Scientist: The target is an integrase from Rhizobium, possibly just one domain of it: MSNPLTWRDDIYRRLAKSGAVDVGAVYPPKAGGRLWRWRIWLTASGTKAEGTSGTEAEAQRRVEERFQQFLTAASLSPSGSD

The starting antibody Fv, with heavy (HC) and light (LC) chains each numbered sequentially, is: VH: QVQLQESGPGLVAPSQSLSITCTVSGFSLTDHYVNWVRQPPGKGLEWLGMINSDGTTSYNSALKSRLSISKDNSKSQVFLKMNSLHTDDTARYYCARSIFSGLDYWGQGTTLTVSS VL: DIVLTQSPASLSASVGETVTITCRASGNIDSRLAWYQQKQGKSPQLLVYYASNLADGVPSRFSGSGSGTQYSLKINSLQPDDFGSYYCQHSYKPPFTFGGGTKLEIK

Co-folded model of the target and the binder:
Amino acid sequence: MSNPLTWRDDIYRRLAKSGAVDVGAVYPPKAGGRLWRWRIWLTASGTKAEGTSGTEAEAQRRVEERFQQFLTAASLSPSGSD
Amino acid sequence: QVQLQESGPGLVAPSQSLSITCTVSGFSLTDHYVNWVRQPPGKGLEWLGMINSDGTTSYNSALKSRLSISKDNSKSQVFLKMNSLHTDDTARYYCARSIFSGLDYWGQGTTLTVSS
Amino acid sequence: DIVLTQSPASLSASVGETVTITCRASGNIDSRLAWYQQKQGKSPQLLVYYASNLADGVPSRFSGSGSGTQYSLKINSLQPDDFGSYYCQHSYKPPFTFGGGTKLEIK
């Protein structure tokens, strides 16, 4: 499965990019917590736009999954899709 | 391997200007912030400023009239310029990469001596 | 500007002891605080980011805690390799100031 998102640092979070557009973020656990948090700003109707995961990598995968669900629901193709 | 390495003039006279180059490898300047930090001999750490992935900058309030940070993404270089040097600017100068409210990789630093 | 007040300024302790270094911010920094260790003649090394997350390779005997304006770095079972200087830094809003440092000496 191709991954159209790349990631950039934003001091306290890491942002998911589709080309030049920021579409989501992951956040490290706050003091006292162990869970990474993730958020996406565009999502398919009926899917969650935020959640938690045990690792940064899992949190990033959640954002990527939601972005794919958004593209499918919007009838769009990601850049570099096979 | 993420690496940062500073290079600068070593010795500069008062009232002159400083230019230090930070060369980075193992990451892209379009994806990460780079910070400048200095440490006078025997003293603590002082944040000087940063340049974010889109080229916007922030500076230490006390020094901002004398500081300029810029970069060249294609050369993987970040530049620190400081005007009107004082002997109090004698320090080791570091560049460092940001991650999640921390500076995870630091250069070895380069020493600037400001002496008449 | 947000000022970080670090205490103690210096500290002597024996191998095997537990020590705590504190960092107090002049305003809320929302857990956007890092801790660094610096050994003589070396670059600083990140220990803790975002108040409580250990950087890669940092032993679990280090821990960070706190919220709001009050933060701590705890070192359990001090080892000879732990001596040096420790700094806190916030990244809530520029300027991203450092604390004044704590020099830890091992008896």

Colleague: All structures and binding outcomes here are predictions from modeled complexes, not measurements.

Scientist: The first step combines HC p.Phe100Gly with LC p.Arg32Ser, p.Tyr49Arg and p.Tyr50Asn. What happens?

Colleague: Predicted binding is weaker. HC Phe100, in CDR-H3, packs against target Arg13, Arg14, Pro28, Trp36 and Glu56, whereas glycine only grazes Trp36. The antibody shifts pose, and LC positions 32 and 50 leave target Tyr12. LC Arg49 gains a salt bridge to target Asp9, though near the like-charged Arg14, and LC Asn50 hydrogen-bonds to target Glu56. These gains apparently cannot replace the lost aromatic packing.

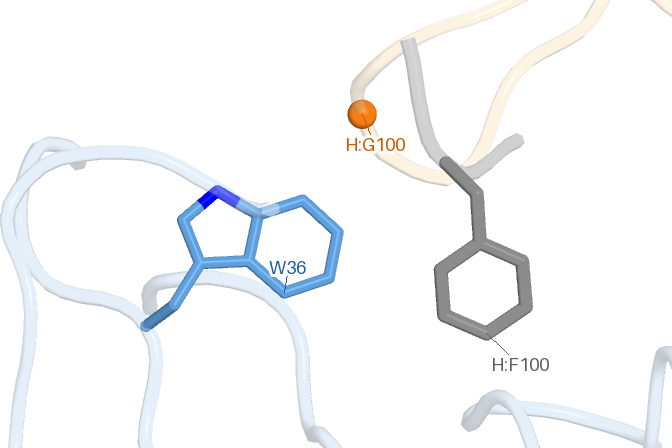
HC p.Phe100Gly near target Trp36, with the old binder laid onto the new pose, the old side chain gray, the new orange and target residues blue. Throughout, dashed lines are the polar contacts of just the one model drawn; the text follows the consensus of the predictions, so the two can differ.

Scientist: Back on the starting design, what about HC p.Tyr33His alone?

Colleague: That makes predicted binding much weaker, with no reliable placement on the target. Tyr33, in CDR-H1, lies against target Asp9, Asp10 and Ile11 and hydrogen-bonds to Asp10. The smaller, more polar histidine probably cannot cover the same stretch.

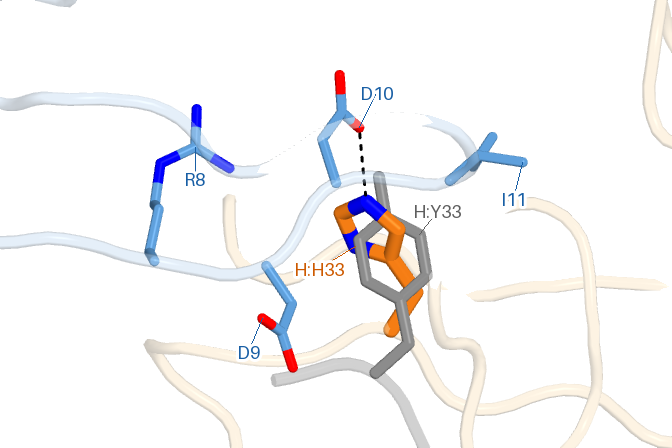
HC p.Tyr33His with target Arg8, Asp9, Asp10 and Ile11.

Scientist: And HC p.Asp31Trp, in the same loop?

Colleague: Predicted binding is far weaker, and the docking becomes uncertain. Asp31 rests on target Arg8, shares a backbone hydrogen bond with Asp9 and forms a salt bridge with Lys17. Tryptophan removes the charge, and its bulk may disturb the backbone pairing.

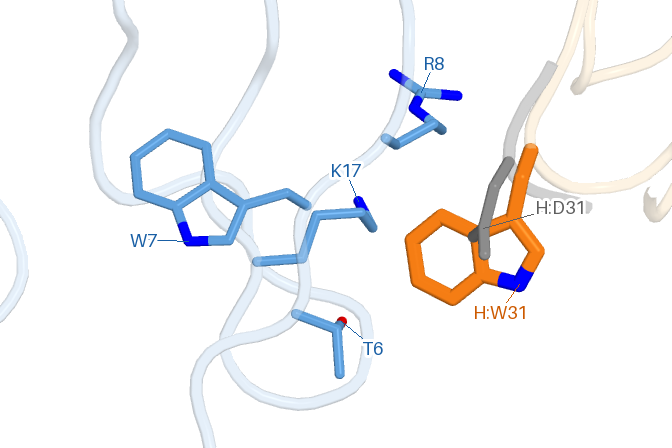
HC p.Asp31Trp with target Thr6, Trp7, Arg8 and Lys17.

Scientist: Suppose HC p.Phe100Gln comes with LC p.Asn53Trp?

Colleague: The pair gives much weaker predicted binding and no dependable pose. Glutamine lacks the ring behind Phe100's broad packing, while tryptophan replaces the CDR-L2 amide that hydrogen-bonds to the backbone of target Pro29. Either loss could be responsible.

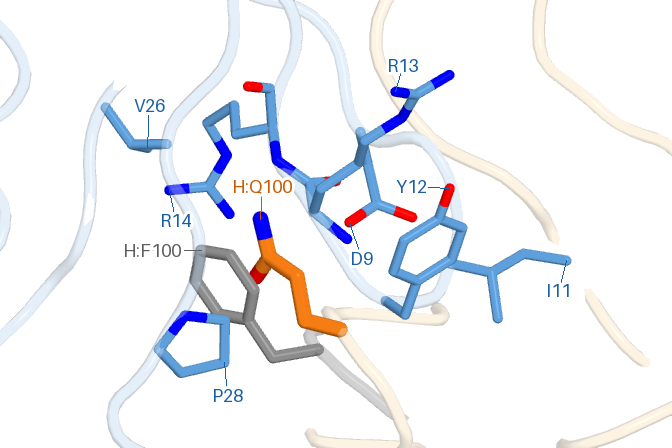
HC p.Phe100Gln, laid onto the earlier pose, with target Asp9, Ile11, Tyr12, Arg13, Arg14, Val26 and Pro28.

Scientist: How do HC p.Tyr33Lys and p.Ile99Leu fare with LC p.Ser91Glu and p.Phe96Pro?

Colleague: Predicted binding is far weaker, and the complex is unresolved. All four original residues touch target Ile11, HC Tyr33 and LC Phe96 substantially, the others lightly. Removing two rings and adding charges around a hydrophobic side chain is plausibly costly, though no substitution is isolated.

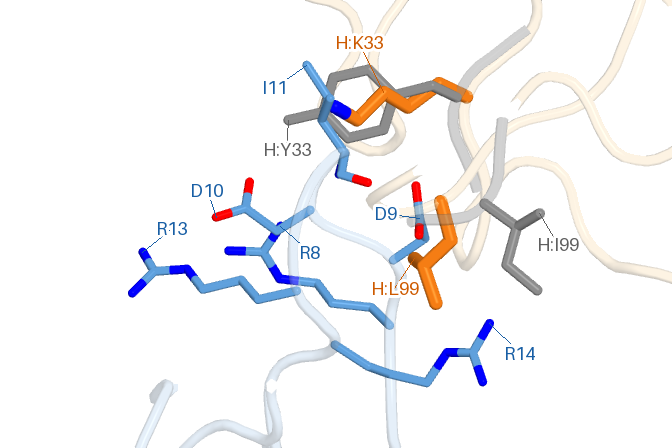
HC p.Tyr33Lys and p.Ile99Leu, laid onto the earlier pose, with target Arg8, Asp9, Asp10, Ile11, Arg13 and Arg14.

Scientist: Next is HC p.Ser101Leu with LC p.Ser31Arg, p.Ser52His and p.Ser91Gly.

Colleague: Predicted binding is much weaker, without a trustworthy pose. HC Ser101 pairs its backbone with target Ile11, which LC Ser91 brushes. LC Ser52 sits against target Ala31, and LC Ser31 has no steady partner. Three serines become larger residues, so crowding is one possible cause.

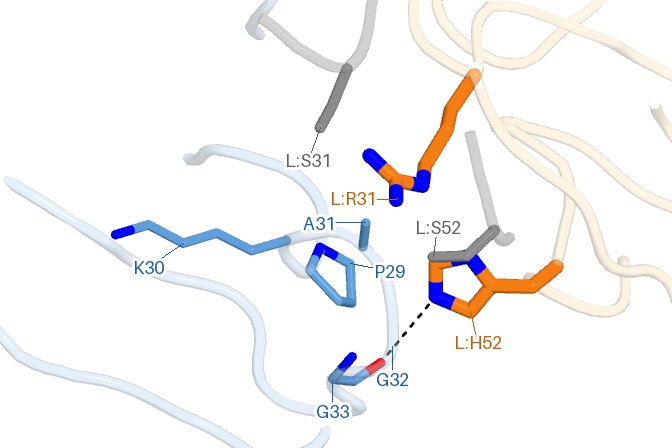
LC p.Ser52His and p.Ser31Arg with target Pro29, Lys30, Ala31, Gly32 and Gly33.

Scientist: What do LC p.Ala51Tyr and p.Asn53Phe do?

Colleague: They leave predicted binding far weaker and the antibody's position unclear. Ala51 has no lasting target contact, but Asn53 makes the hydrogen bond to target Pro29, which a phenylalanine side chain cannot supply. Two added rings may also crowd CDR-L2.

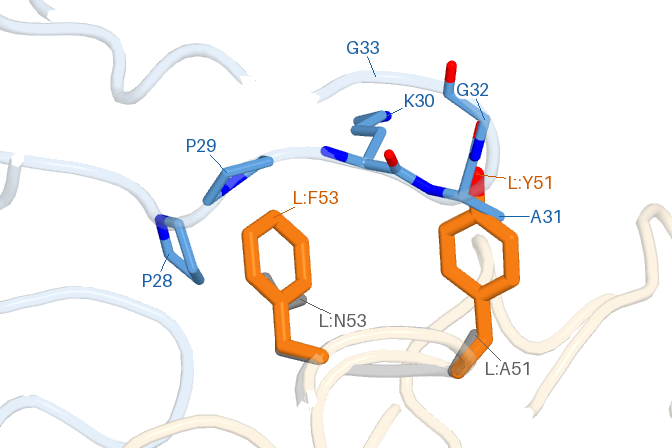
LC p.Asn53Phe and p.Ala51Tyr, laid onto the earlier pose, with target residues Pro28 through Gly33.

Scientist: And HC p.Asp31Asn together with p.Ile99Lys?

Colleague: Predicted binding is stronger, and this becomes the working design. Asn31 keeps the contacts with target Arg8 and Asp9, and a hydrogen bond to Lys17 replaces the salt bridge. So the charge at HC position 31 looks dispensable, which suggests tryptophan's problem is size. Ile99 only skims target Asp9, Ile11 and Arg14, and Lys99 puts a positive charge near Arg14, normally a drawback. These contacts don't explain the gain.

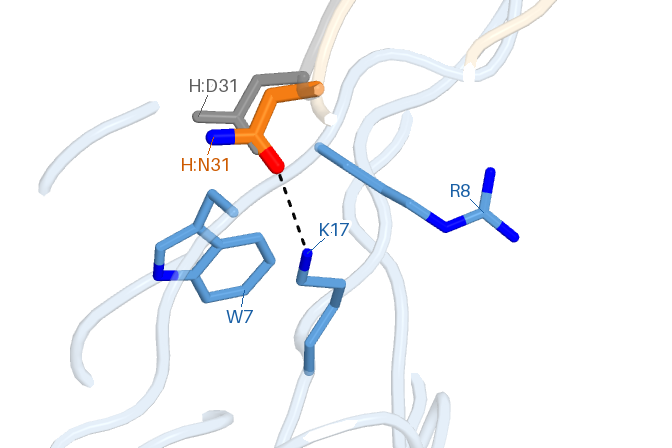
HC p.Asp31Asn with target Trp7, Arg8 and Lys17.

Scientist: On that design, what about LC p.Arg32Met, p.Tyr50Arg, p.Ser52Met and p.Phe96Tyr?

Colleague: Much weaker binding is predicted, with no convincing arrangement. In the working design, LC Tyr50 lies against target Tyr12, Pro28 and Lys30. Arginine there would trade a ring for a positive charge near that lysine. The other substitutions alter contacts with target Tyr12, Ala31 and Ile11, so the cause remains open.

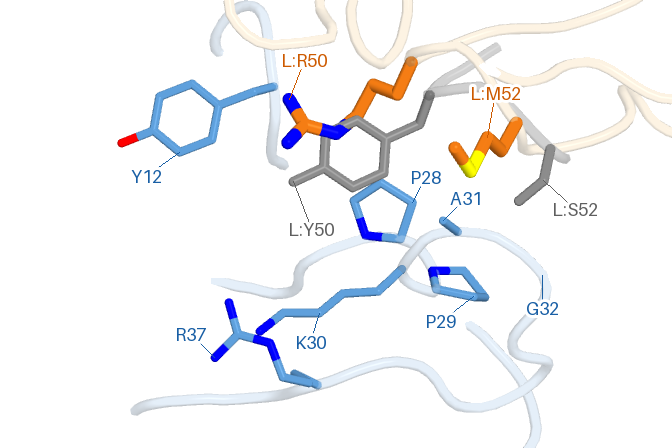
LC p.Tyr50Arg and p.Ser52Met with target Tyr12, Pro28, Pro29, Lys30, Ala31, Gly32 and Arg37.

Scientist: Now take HC p.His32Tyr, p.Ser53Thr and p.Ser101Gly, plus LC p.Asp30Asn.

Colleague: Predicted binding is stronger, so all four join the working design. HC His32 leans on target Asp9, whereas Tyr32 packs against target Arg14 and hydrogen-bonds to it. HC Thr53 adds a light touch on Asp9 to the one on Arg8, and HC Gly101 preserves the backbone bond to Ile11. Elsewhere, HC Lys99 now packs on Arg14, and HC Phe100 gains a backbone hydrogen bond to Asp9. Together these seem to outweigh losing the salt bridge between LC Asp30 and target Lys30.

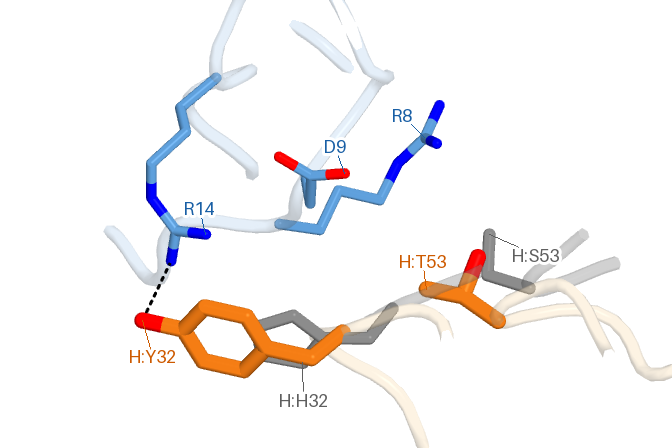
HC p.His32Tyr and p.Ser53Thr with target Arg8, Asp9 and Arg14.

Scientist: What follows from LC p.Ser91Trp and p.Phe96Trp?

Colleague: Far weaker predicted binding, and no settled pose. In CDR-L3, Phe96 packs against target Ile11 and Ser91 just reaches it. Two tryptophans may overfill that space.

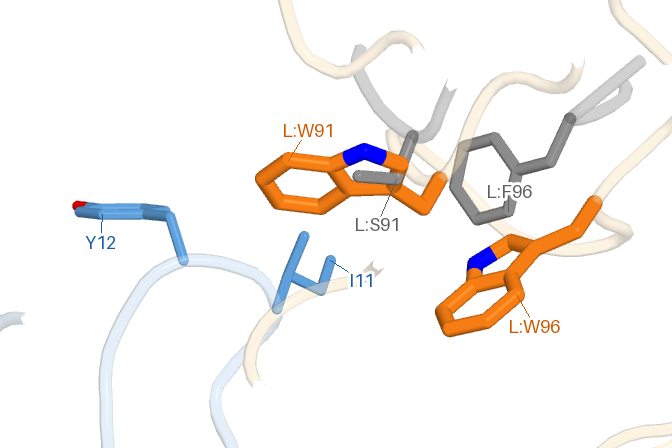
LC p.Ser91Trp and p.Phe96Trp with target Ile11 and Tyr12.

Scientist: And HC p.Ser98Leu by itself?

Colleague: Predicted binding is stronger, and the working design takes it on. Ser98 grazes target Asp9, and leucine also reaches Ile11. It may improve the hydrophobic surroundings of Ile11 or steady CDR-H3, but such light contacts explain little.

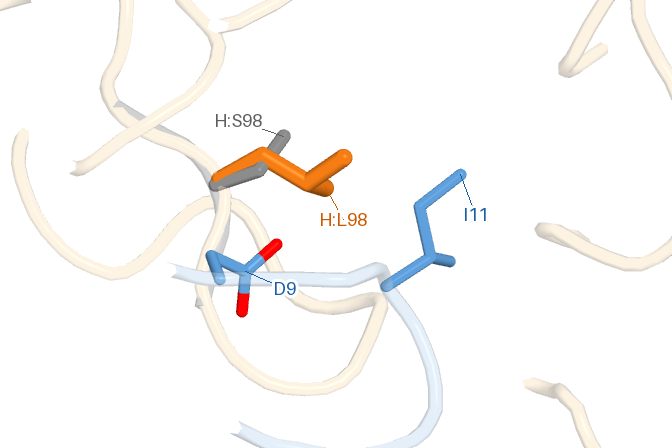
HC p.Ser98Leu with target Asp9 and Ile11.

Scientist: How about LC p.Ser31Gly with p.Arg32Asn?

Colleague: Predicted binding is about the same, so the working design stands. Gly31 loses a faint contact with target Ala31, and Asn32 only skims target Tyr12, where arginine packs. These CDR-L1 contacts seem to contribute little.

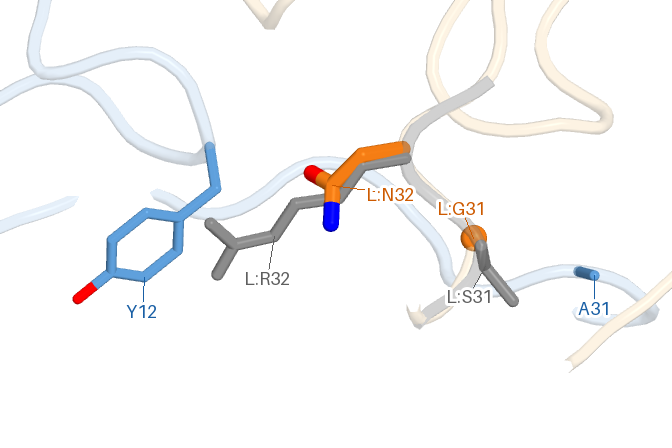
LC p.Arg32Asn and p.Ser31Gly with target Tyr12 and Ala31.

Scientist: What about HC p.Thr30Asp, p.Tyr32Gln, p.Leu98Lys and p.Gly101Ile?

Colleague: With these, predicted binding is much weaker, and no credible complex forms. Thr30 only brushes target Arg8, but Gln32 removes the ring on target Arg14, and Lys98 puts a charge where leucine meets target Ile11. Isoleucine may also crowd the backbone bond from position 101 to Ile11. Their effects cannot be separated.

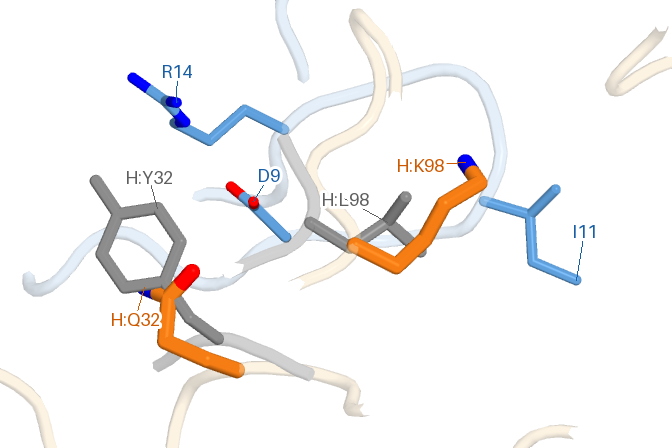
HC p.Tyr32Gln and p.Leu98Lys with target Asp9, Ile11 and Arg14.

Scientist: And LC p.Ser31Gly on its own?

Colleague: Predicted binding is essentially unchanged, and it isn't carried forward. The slight contact with target Ala31 disappears at no evident cost.

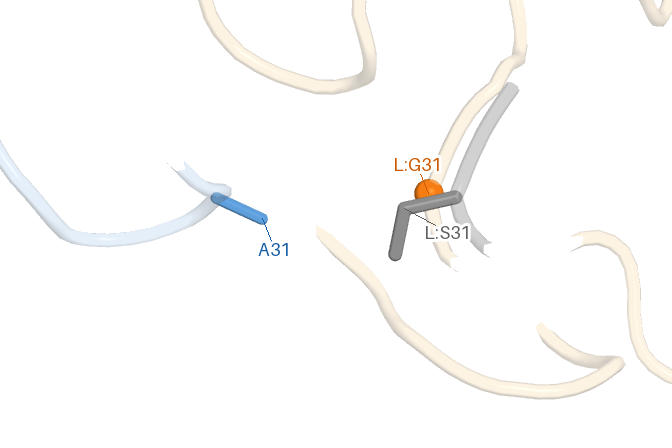
LC p.Ser31Gly with target Ala31.

Scientist: Which design comes out best overall?

Colleague: The one carrying HC p.Asp31Asn, p.His32Tyr, p.Ser53Thr, p.Ser98Leu, p.Ile99Lys and p.Ser101Gly, with LC p.Asp30Asn. Its predicted binding is far stronger than the starting design's, although confidence in the modeled interface is moderate. Its sequence is: VH: QVQLQESGPGLVAPSQSLSITCTVSGFSLTNYYVNWVRQPPGKGLEWLGMINTDGTTSYNSALKSRLSISKDNSKSQVFLKMNSLHTDDTARYYCARLKFGGLDYWGQGTTLTVSS VL: DIVLTQSPASLSASVGETVTITCRASGNINSRLAWYQQKQGKSPQLLVYYASNLADGVPSRFSGSGSGTQYSLKINSLQPDDFGSYYCQHSYKPPFTFGGGTKLEIK

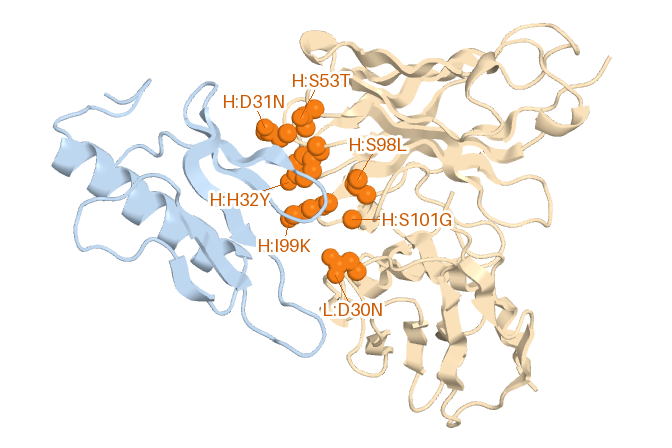
The whole final complex, with the target pale blue, the binder pale orange and side chains that differ from the start as orange spheres.

Scientist: So what does this target want from a binder?

Colleague: The predictions favor backbone hydrogen bonds to target Asp9 and Ile11, made by HC Asn31, Phe100 and Gly101, with aromatic packing around them. HC Phe100 spans target Arg13, Arg14, Pro28, Trp36 and Glu56, HC Tyr33 covers Asp9 and Ile11, and HC Tyr32 engages Arg14. LC Phe96 also packs on Ile11, while LC Tyr50 and the amide of LC Asn53 hold the target loop around Pro29.

They also favor a compact polar residue at HC position 31, leucine at 98 and a small residue at 101. HC Lys99 ends up in a salt bridge with target Glu56, though its own contribution is never isolated. LC positions 31 and 32 appear more forgiving.

The clearest things to avoid are histidine at HC position 33 and tryptophan at 31. On the less direct evidence of combined substitutions, the predictions also disfavor removing the rings at HC position 100 or LC position 50, putting large aromatics at LC position 53, and crowding or adding charge around target Ile11.